Interviewer: What surface does this antibody Fv cover on its target, an MmcQ/YjbR family DNA-binding protein from the Sinorhizobium/Ensifer group?

The target sequence: MLTEELEKLALSLPGTQENAHFGTRDFRVGKRIFMSLPEAGRVVFKFTRDQQRMLLEMEPGVCAAVPGGWGDRGWTSLYFVGADEELIRQSMETAWRNVAPKNLVRKNGRH

The starting antibody: VH: QVQLVQSGAEVKKPGASVKVSCKAFGYDSPISVVHWVRQAPGQGLEWVGWINIVLGTPNYAQKFQGRVTMTRDTSISTAYMELSRLRSDDTAVYYCARHYFPWFDDMIWGQGTMVTVSS VL: DIQMTQSPSSVSASVGDRVTIACRASESIEDGLNWYQQRPGKAPQLLIYAAKYLDSGVPSRFSGSGSGTDFTLTINSLQPEDFATYYCQQYYSDGPTFGGGTKLEIK

A model of the two together, with the target as the first chain:
Amino acid sequence: MLTEELEKLALSLPGTQENAHFGTRDFRVGKRIFMSLPEAGRVVFKFTRDQQRMLLEMEPGVCAAVPGGWGDRGWTSLYFVGADEELIRQSMETAWRNVAPKNLVRKNGRH
Amino acid sequence: QVQLVQSGAEVKKPGASVKVSCKAFGYDSPISVVHWVRQAPGQGLEWVGWINIVLGTPNYAQKFQGRVTMTRDTSISTAYMELSRLRSDDTAVYYCARHYFPWFDDMIWGQGTMVTVSS
Amino acid sequence: DIQMTQSPSSVSASVGDRVTIACRASESIEDGLNWYQQRPGKAPQLLIYAAKYLDSGVPSRFSGSGSGTDFTLTINSLQPEDFATYYCQQYYSDGPTFGGGTKLEIK
């Protein structure tokens, strides 16, 4: 998946806006960050600890917990160049669902 | 297990410049931002600026615009802060501090560098 | 610039006491606030991030609360090693700023 495709996919999720902090781009819904683009080829998603554990077991060559306290809380890096596009789409929607307002989650209607 | 080691103390005259280094040991994440923070004797912490290590782009506190330059050399895991046209009220301990991802947490601090500016 | 105001500037307390330190932002910073501990002669160390989450290895007697403009750091059952100066810092903006500090002195 190309970076531009990833960006378009993120912005297609209801209520999602792009921003930046300390020079690093991020994507927010309800003013809460659910993903960031810290460098080419890597995306960081807000997962629950259970979601992170499952992904690290399934895809140990594609992802890693971010270092420190945010990684301990479920924030996870995915290296998306050459990765399965369906994995990236599902991961992004999962992260969005974790932080999005409940009314937007119900309106989206899919799991 | 990451450690930040700063260059040694400096004594300077007014009008001179100082360049402080901050080297990371252990491992360095490409999602790093390095902040520079100073503390005059008996005073509080004052933010000077930051540099995004991945992009090489800095941002400076308005008070220091035109006098400070922040750079990095990723090949040796080192960030630099240079402060020019020094005055006596620039006397302070200068700290570097870095965090690993885009949010301001999991900060690791260097030991500080004393810069004394005196006639 | 977002200004951060800490109170009190200093406090004396005994081992075992509960201490509360306040921090107020000049405009809403949501939960974008850190607390630091600085022991004499040492660099500051991150204590609490996102207003309420303890950094790794920080004792559970420390807690943080608040959002928007009003924040507190609480130390339950003060220990001798808690003698230090405490700073809040907002990171909501790209120009992060510190509070003036609160010096905690143990009787």
């Amino acid at each position: 998946m190309l970076t531009e495709e990833l960006e378009k996919l993120a912005l297609s999720l209801p209520g999602t806006q792009e921003n930046a902090h300390f020079g690093t781009r991020d994507f927010r819904v309800g003013k809460r960050i659910f993903m960031s683009l810290p460098e080419a080829g890597r995306v960081v998603f807000k997962f629950t600890r259970d979601q992170q554990r499952m992904l690290l077991e399934m895809e140990p060559g594609v992802c890693a917990a971010v270092p420190g306290g945010w990684g301990d809380r479920g924030w996870t890096s995915l290296y998306f160049v050459g990765a399965d596009e369906e994995l990236i789409r599902q991961s992004m929607e999962t992260a969005w669902r974790n932080v999005a307002p409940k009314n937007l989650v119900r309106k989206n209607g899919r799991h | 297990q990451v450690q930040l080691v700063q260059s040694g103390a400096e004594v300077k005259k007014p009008g001179a410049s100082v360049k402080v280094s901050c080297k990371a040991f252990g491992y360095d994440s490409p999602i790093s931002v390095v902040h520079w923070v100073r503390q005059a004797p008996g005073q509080g912490l004052e933010w000077v600026g930051w540099i995004n290590i991945v992009l090489g782009t800095p941002n400076y506190a308005q008070k220091f615009q035109g006098r400070v330059t922040m750079t990095r050399d990723t090949s040796i895991s080192t960030a630099y802060m240079e402060l020019s046209r020094l005055r006596s009220d620039d006397t302070a301990v200068y700290y570097c501090a870095r965090h690993y991802f885009p949010w301001f947490d999991d900060m690791i601090w260097g030991q500080g560098t004393m810069v004394t500016v005196s006639s | 610039d977002i200004q951060m105001t800490q109170s009190p500037s200093s406090v004396s307390a005994s081992v075992g006491d509960r201490v509360t330190i306040a921090c107020r932002a000049s405009e809403s910073i949501e939960d974008g606030l850190n607390w630091y501990q600085q022991r004499p002669g040492k660099a500051p160390q991150l204590l609490i991030y996102a207003a309420k989450y303890l950094d790794s290895g920080v004792p559970s007697r420390f807690s943080g609360s608040g959002s928007g403009t009003d924040f507190t750091l609480t130390i339950n059952s003060l220990q001798p090693e808690d003698f230090a100066t405490y700073y809040c810092q907002q990171y909501y903006s790209d120009g992060p700023t510190f509070g003036g500090g609160t010096k905690l002195e143990i009787k």

Designer: It covers a loop carrying F22 and G23, neighbouring strands, and a helical patch around W70 and R73. All structures and outcomes here are computed predictions, not measurements. H: and L: mark the heavy and light chains, each numbered sequentially, and target residues have no prefix. F22 is central, surrounded by H:V33, H:H35, H:W50, H:H99, H:F104 and L:P96.

Interviewer: The opening round tries H:N52->I and H:F101->L. The asparagine hydrogen-bonds to the F22 backbone, and the phenylalanine rests on V66. What happens?

Designer: By the model, the variant is far less likely to bind, so the start remains the current lead. No reliable pose emerges. Isoleucine cannot make that side-chain hydrogen bond, which may contribute.

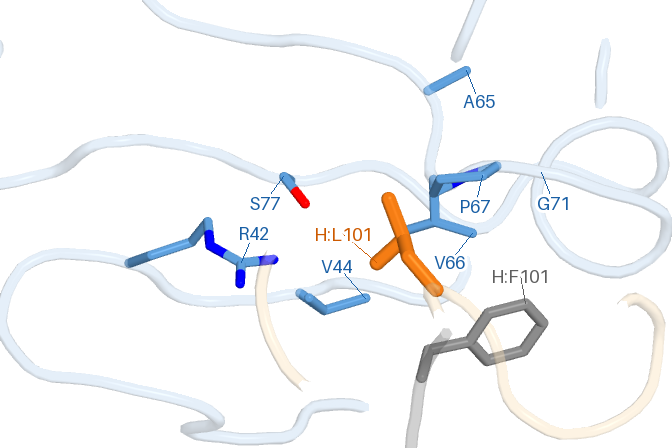
H:F101->L is overlaid on the earlier pose near V44 and V66, with the old side chain gray, the new one orange and target residues blue. Each close-up shows one of several predicted models, with close polar atoms joined by dashes; the text follows the consensus of the predictions, so the two can differ.

Interviewer: What about H:V54->Y and H:P102->F? The valine only grazes P38 and E39, the proline H21 and F22.

Designer: This pair is more likely to bind, the model says, and becomes the current lead. H:Y54 lies against E39 and hydrogen-bonds to the A40 backbone, H:F102 meets W75, and H:L55 now reaches G23. The rings probably fill underused space, though neither can take sole credit.

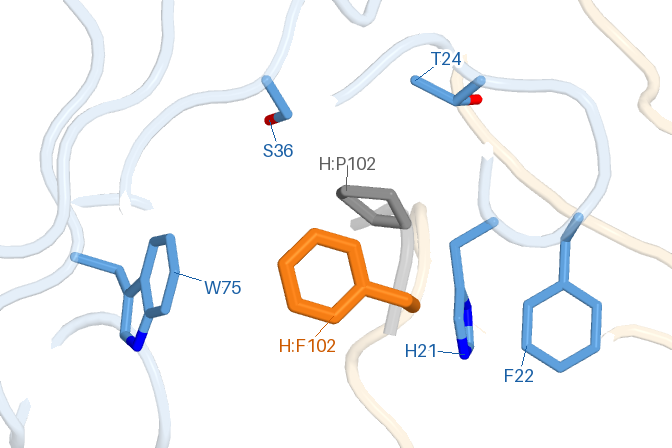
H:P102->F is shown with H21, F22 and W75.

Interviewer: Next, H:H35->M changes a neighbour of F22, and H:Y54->F alters the new contact with E39 and A40.

Designer: Predicted binding becomes much less likely, with no trustworthy placement. Removing the tyrosine hydroxyl may cost the bond to A40, or methionine may fit poorly beside F22.

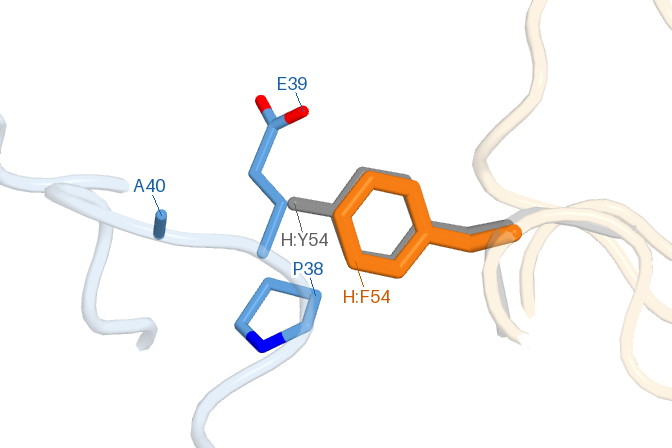
H:Y54->F is laid onto the earlier pose beside P38, E39 and A40.

Interviewer: And H:V33->T, H:F101->L and H:D105->R? In the current lead, the valine touches F22 and the phenylalanine T24 and P38. The aspartate meets G68 and hydrogen-bonds to the backbone of G69 and W70.

Designer: The model finds this far less likely to bind and cannot settle its position. Arginine is long and donates hydrogen bonds, so it plausibly cannot replace a short acceptor against that backbone.

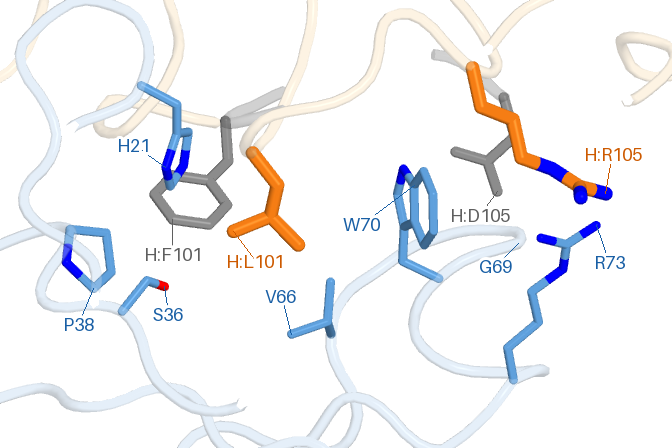
H:F101->L and H:D105->R appear with P38, G69 and W70.

Interviewer: How do H:I31->K and H:W50->L fare? The isoleucine sits against E39, and the tryptophan covers F22 and G23.

Designer: They leave the antibody much less likely to bind in the model, and its pose uncertain. Lysine near E39 might look attractive, but leucine probably removes a broad wall beside F22.

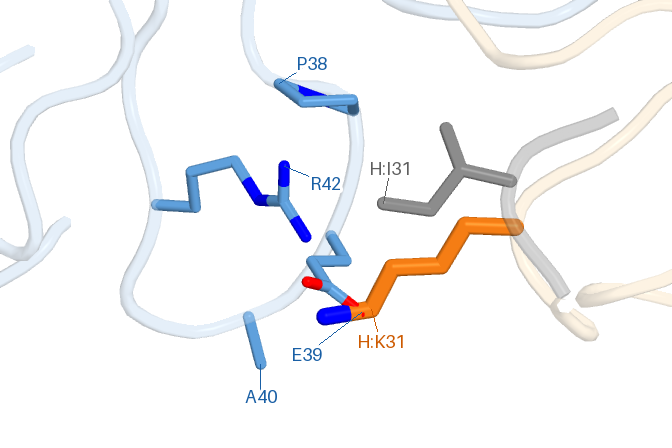
H:I31->K is superimposed on the earlier pose near E39 and R42.

Interviewer: On the light chain, L:A50->K and L:Y53->F replace residues touching W70 and R73, respectively. What follows?

Designer: A large drop in the modelled likelihood of binding, without a dependable structure. Lysine could crowd W70 or repel R73, and the lost hydroxyl might also matter.

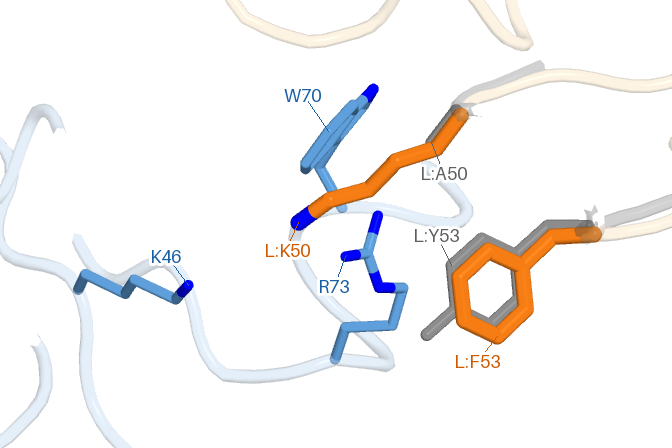
L:A50->K and L:Y53->F are overlaid on the earlier pose with K46, W70 and R73.

Interviewer: Then come H:D105->E and L:E30->R. The aspartate holds the backbone at G69 and W70, while the glutamate just brushes K31.

Designer: This variant is also predicted far less likely to bind. No firm pose shows why, but glutamate's extra carbon may misplace the acid group, and arginine brings positive charge near K31.

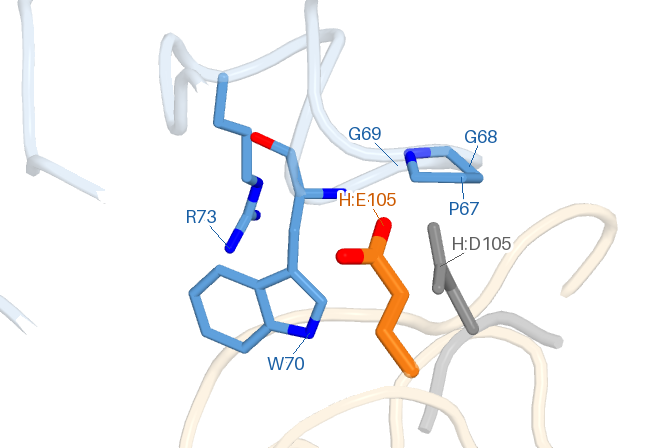
H:D105->E is drawn beside G68, G69 and W70.

Interviewer: What of H:W50->Q and L:Y53->V, where the tryptophan lies over F22 and G23 and the tyrosine against R73?

Designer: Binding is much less likely by the model, which offers no convincing arrangement. Both swaps remove flat aromatic faces, so lost packing is a reasonable guess.

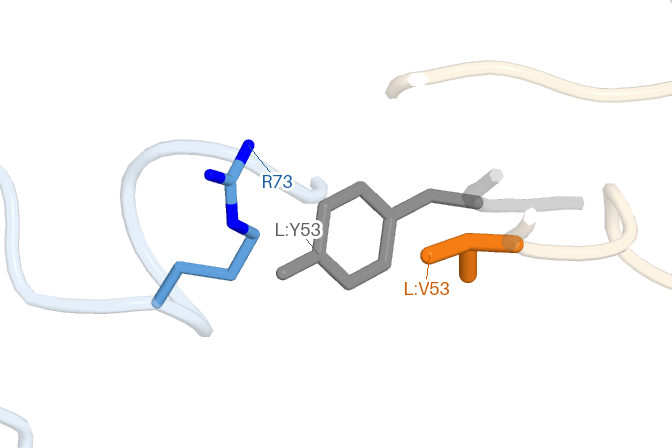
L:Y53->V is placed on the earlier pose next to R73.

Interviewer: The next round pairs H:L55->N with L:Y92->I. The leucine rests on G23, and the tyrosine skims H21 and K31.

Designer: The model rates it more likely to bind, and both swaps join the current lead. H:N55 hydrogen-bonds to the G23 backbone, while L:I92 makes no lasting contact. Glycine leaves its backbone accessible, which probably suits a small amide, although the pairing prevents assigning credit.

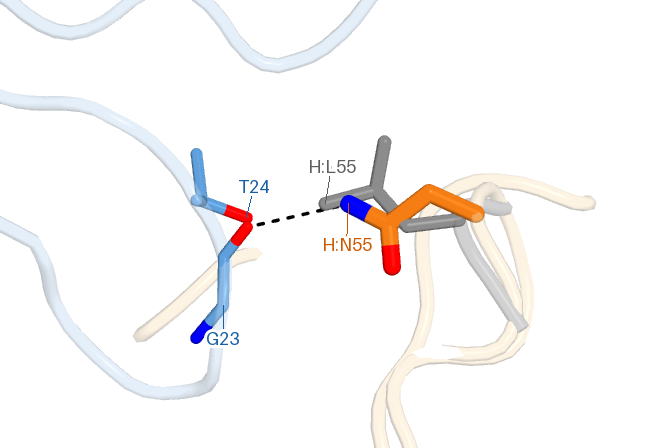
H:L55->N is shown beside G23 and T24.

Interviewer: Now take H:Y54->L, H:N55->I and H:F104->Y. The tyrosine engages E39 and A40, the asparagine G23, and the phenylalanine F22.

Designer: Together they make predicted binding far less likely, and the pose is unresolved. Two hydrogen-bonding side chains become hydrocarbons, and a hydroxyl is added near F22. Any of these could hurt.

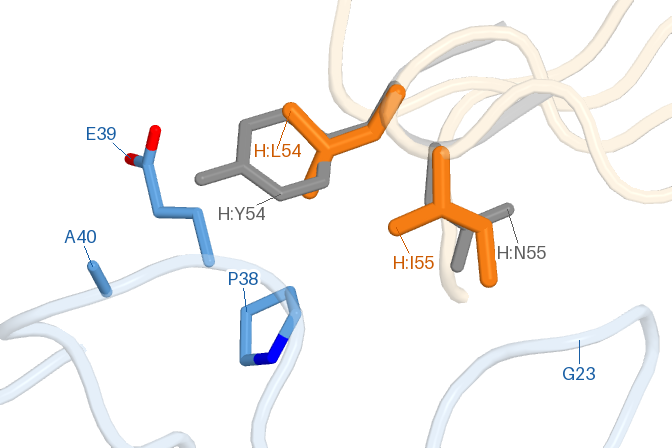
H:Y54->L and H:N55->I are overlaid on the earlier pose with G23, E39 and A40.

Interviewer: And H:V34->M with H:D106->Q? The valine has no stable target contact, and the aspartate lightly touches G68 and G69.

Designer: That is less likely to bind, by the model, so neither is kept. Yet H:Q106 nestles against P67 and bonds to its backbone, H:F102 gains W70, and L:Y49 gains packing against R73. These contacts don't explain the decline. Methionine might disturb the antibody's own interior.

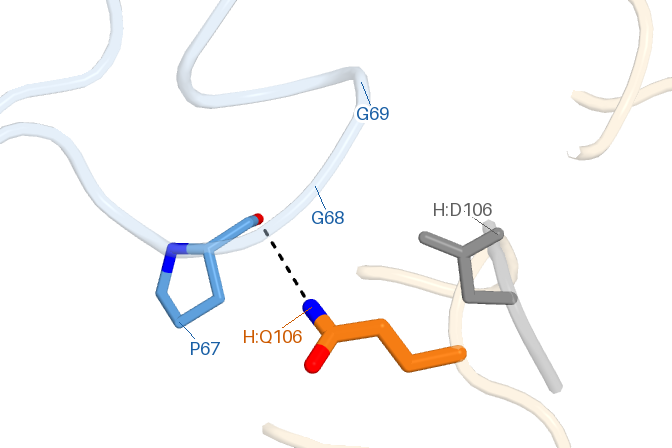
H:D106->Q appears with P67, G68 and G69.

Interviewer: What happens with H:Y54->F and H:W103->V? The tyrosine contacts E39 and A40, and the tryptophan spans V44, V66, W70 and W75.

Designer: The computed chance of binding falls sharply, and no clear pose remains. Both variants carrying H:Y54->F fare badly, which suggests the hydroxyl matters, but each includes another swap.

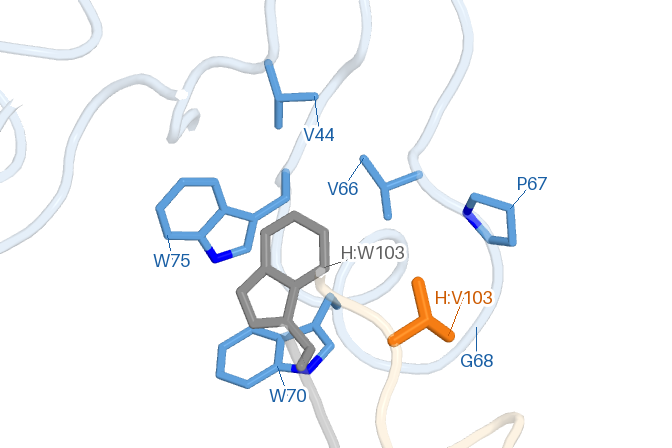
H:W103->V is drawn among V44, V66, W70 and W75.

Interviewer: Consider H:N52->T, L:Y49->M and L:Y53->W. The asparagine bonds to T24 and the F22 backbone. L:Y49 touches W70 and bonds to R73, which L:Y53 also leans on.

Designer: The model judges the trio much less likely to bind and cannot place it reliably. Threonine may be too short for the asparagine's bonds, and methionine lacks the hydroxyl for R73.

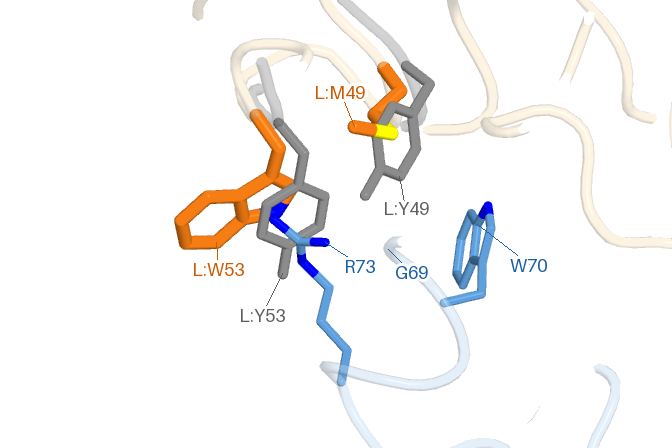
L:Y53->W and L:Y49->M are laid onto the earlier pose near W70 and R73.

Interviewer: How about H:F102->S with H:W103->V? The phenylalanine now touches H21, F22, I33 and W75, and the tryptophan V44, V66, W70 and W75.

Designer: Far less likely to bind, according to the model, with no credible pose. Shrinking both neighbours probably strips too much hydrophobic surface from this loop.

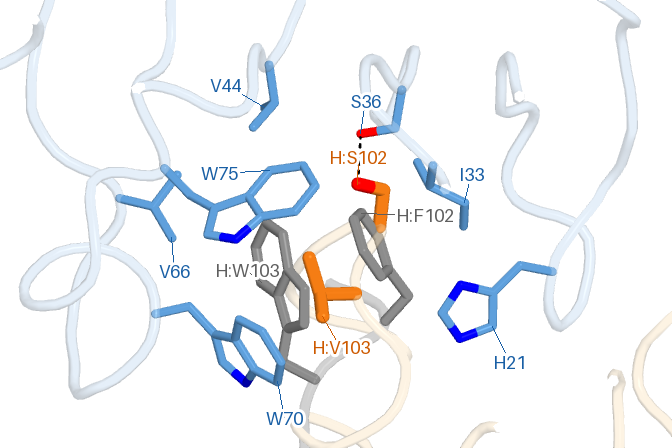
H:F102->S and H:W103->V are shown with I33, V66, W70 and W75.

Interviewer: Another round combines H:F101->Y, H:D106->Q and L:G95->D. The phenylalanine contacts P38, R42, V44 and V66, the aspartate grazes G68 and G69, and the glycine has no consistent partner.

Designer: The combination is more likely to bind in the model, and all three enter the current lead. H:Y101 lies against T24 and S36, while the other two make no persistent contact. H:N52 gains G23, H:F102 gains W70, and H:W103 loses W75. Tyrosine may suit those more polar neighbours, though indirect effects from the other swaps are possible.

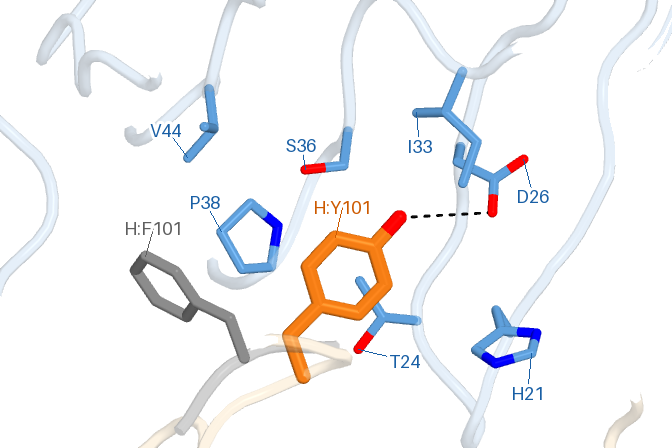
H:F101->Y appears with T24, D26 and S36.

Interviewer: What about H:W103->D, H:D105->N and L:D94->S? The tryptophan covers V44, V66 and W70. H:D105 touches G68 and W70 and bonds to the G69 backbone, and L:D94 bonds to the F22 backbone.

Designer: Modelled binding is far less likely. H:D103 takes over the G69 bond and touches W70, H:N105 bonds to W70, and L:S94 keeps its backbone bond while packing against F22. H:F102 leaves F22 for V44, V66 and a backbone bond with W70. H:N52 loses G23, and L:Y49 loses W70. The new bonds apparently don't compensate for the rearrangement.

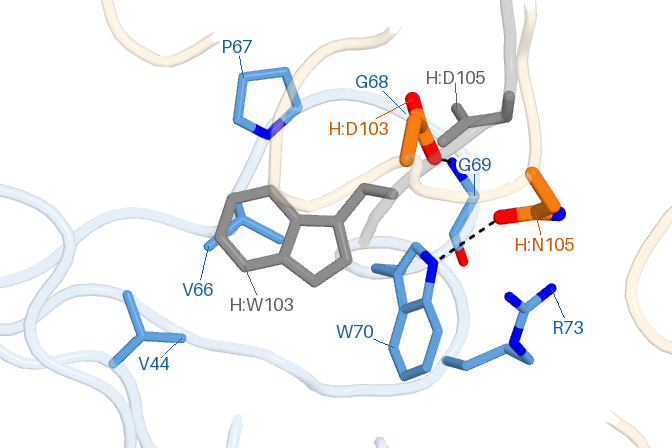
H:W103->D and H:D105->N are drawn near V66, G69 and W70.

Interviewer: And H:I31->S with H:W103->G? The isoleucine rests on P38 and E39, the tryptophan on V44, V66 and W70.

Designer: It is about as likely to bind, by the model, so the current lead stays. H:S31 keeps P38 and hydrogen-bonds to R42, while H:G103 hardly reaches W70. H:Y100 now bonds to R42 and meets V66 and P67, though H:F102 loses F22 and L:A50 loses W70. The tryptophan thus seems replaceable when other contacts compensate.

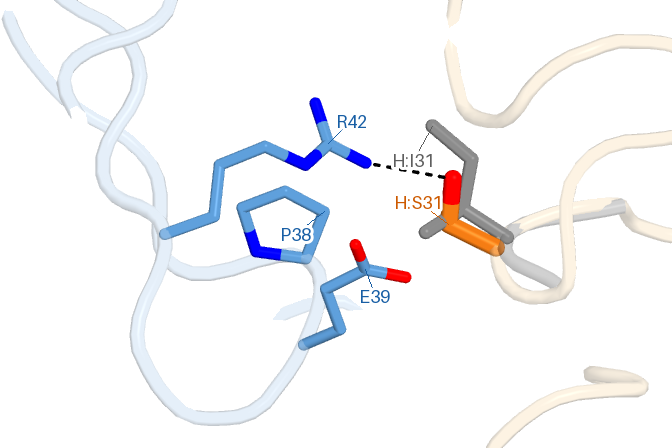
H:I31->S is shown with P38, E39 and R42.

Interviewer: Which design comes out best overall?

Designer: The one carrying H:V54->Y, H:L55->N, H:F101->Y, H:P102->F, H:D106->Q, L:Y92->I and L:G95->D. By the model, it is far more likely to bind than the start, with moderate confidence in its interface.

Its sequence: VH: QVQLVQSGAEVKKPGASVKVSCKAFGYDSPISVVHWVRQAPGQGLEWVGWINIYNGTPNYAQKFQGRVTMTRDTSISTAYMELSRLRSDDTAVYYCARHYYFWFDQMIWGQGTMVTVSS VL: DIQMTQSPSSVSASVGDRVTIACRASESIEDGLNWYQQRPGKAPQLLIYAAKYLDSGVPSRFSGSGSGTDFTLTINSLQPEDFATYYCQQYISDDPTFGGGTKLEIK

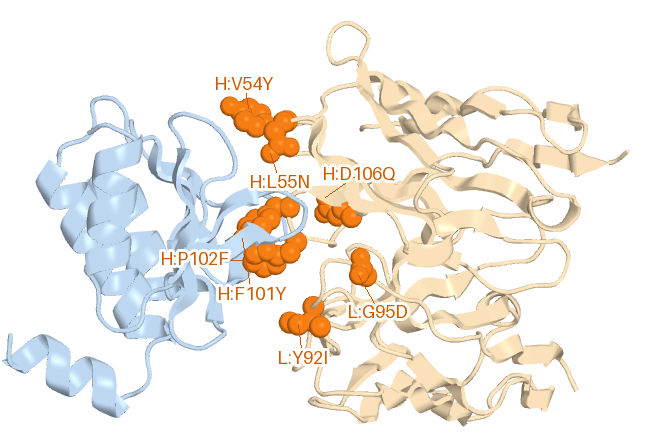
The whole final complex shows the target in pale blue, the antibody in pale orange and the changed side chains as orange spheres.

Interviewer: So what does this target want from a binder?

Designer: The predictions favor a largely aromatic enclosure for F22, built from H:V33, H:H35, H:W50, H:H99, H:F102, H:F104 and L:P96. Around it, they favor polar side chains that reach target backbone: H:N52 and L:D94 for F22, H:N55 for G23, H:Y54 for A40 and H:D105 for G69. Tyrosine suits H:101 beside T24 and S36, while small L:A50 and the rings of L:Y49 and L:Y53 cover W70 and R73.

They disfavor shrinking H:W50 or H:F102, putting leucine at H:101, removing those backbone hydrogen bonds, and placing long positive side chains near W70. H:103 can be small in at least one setting. Because every swap comes with others, these preferences are inferences from combinations.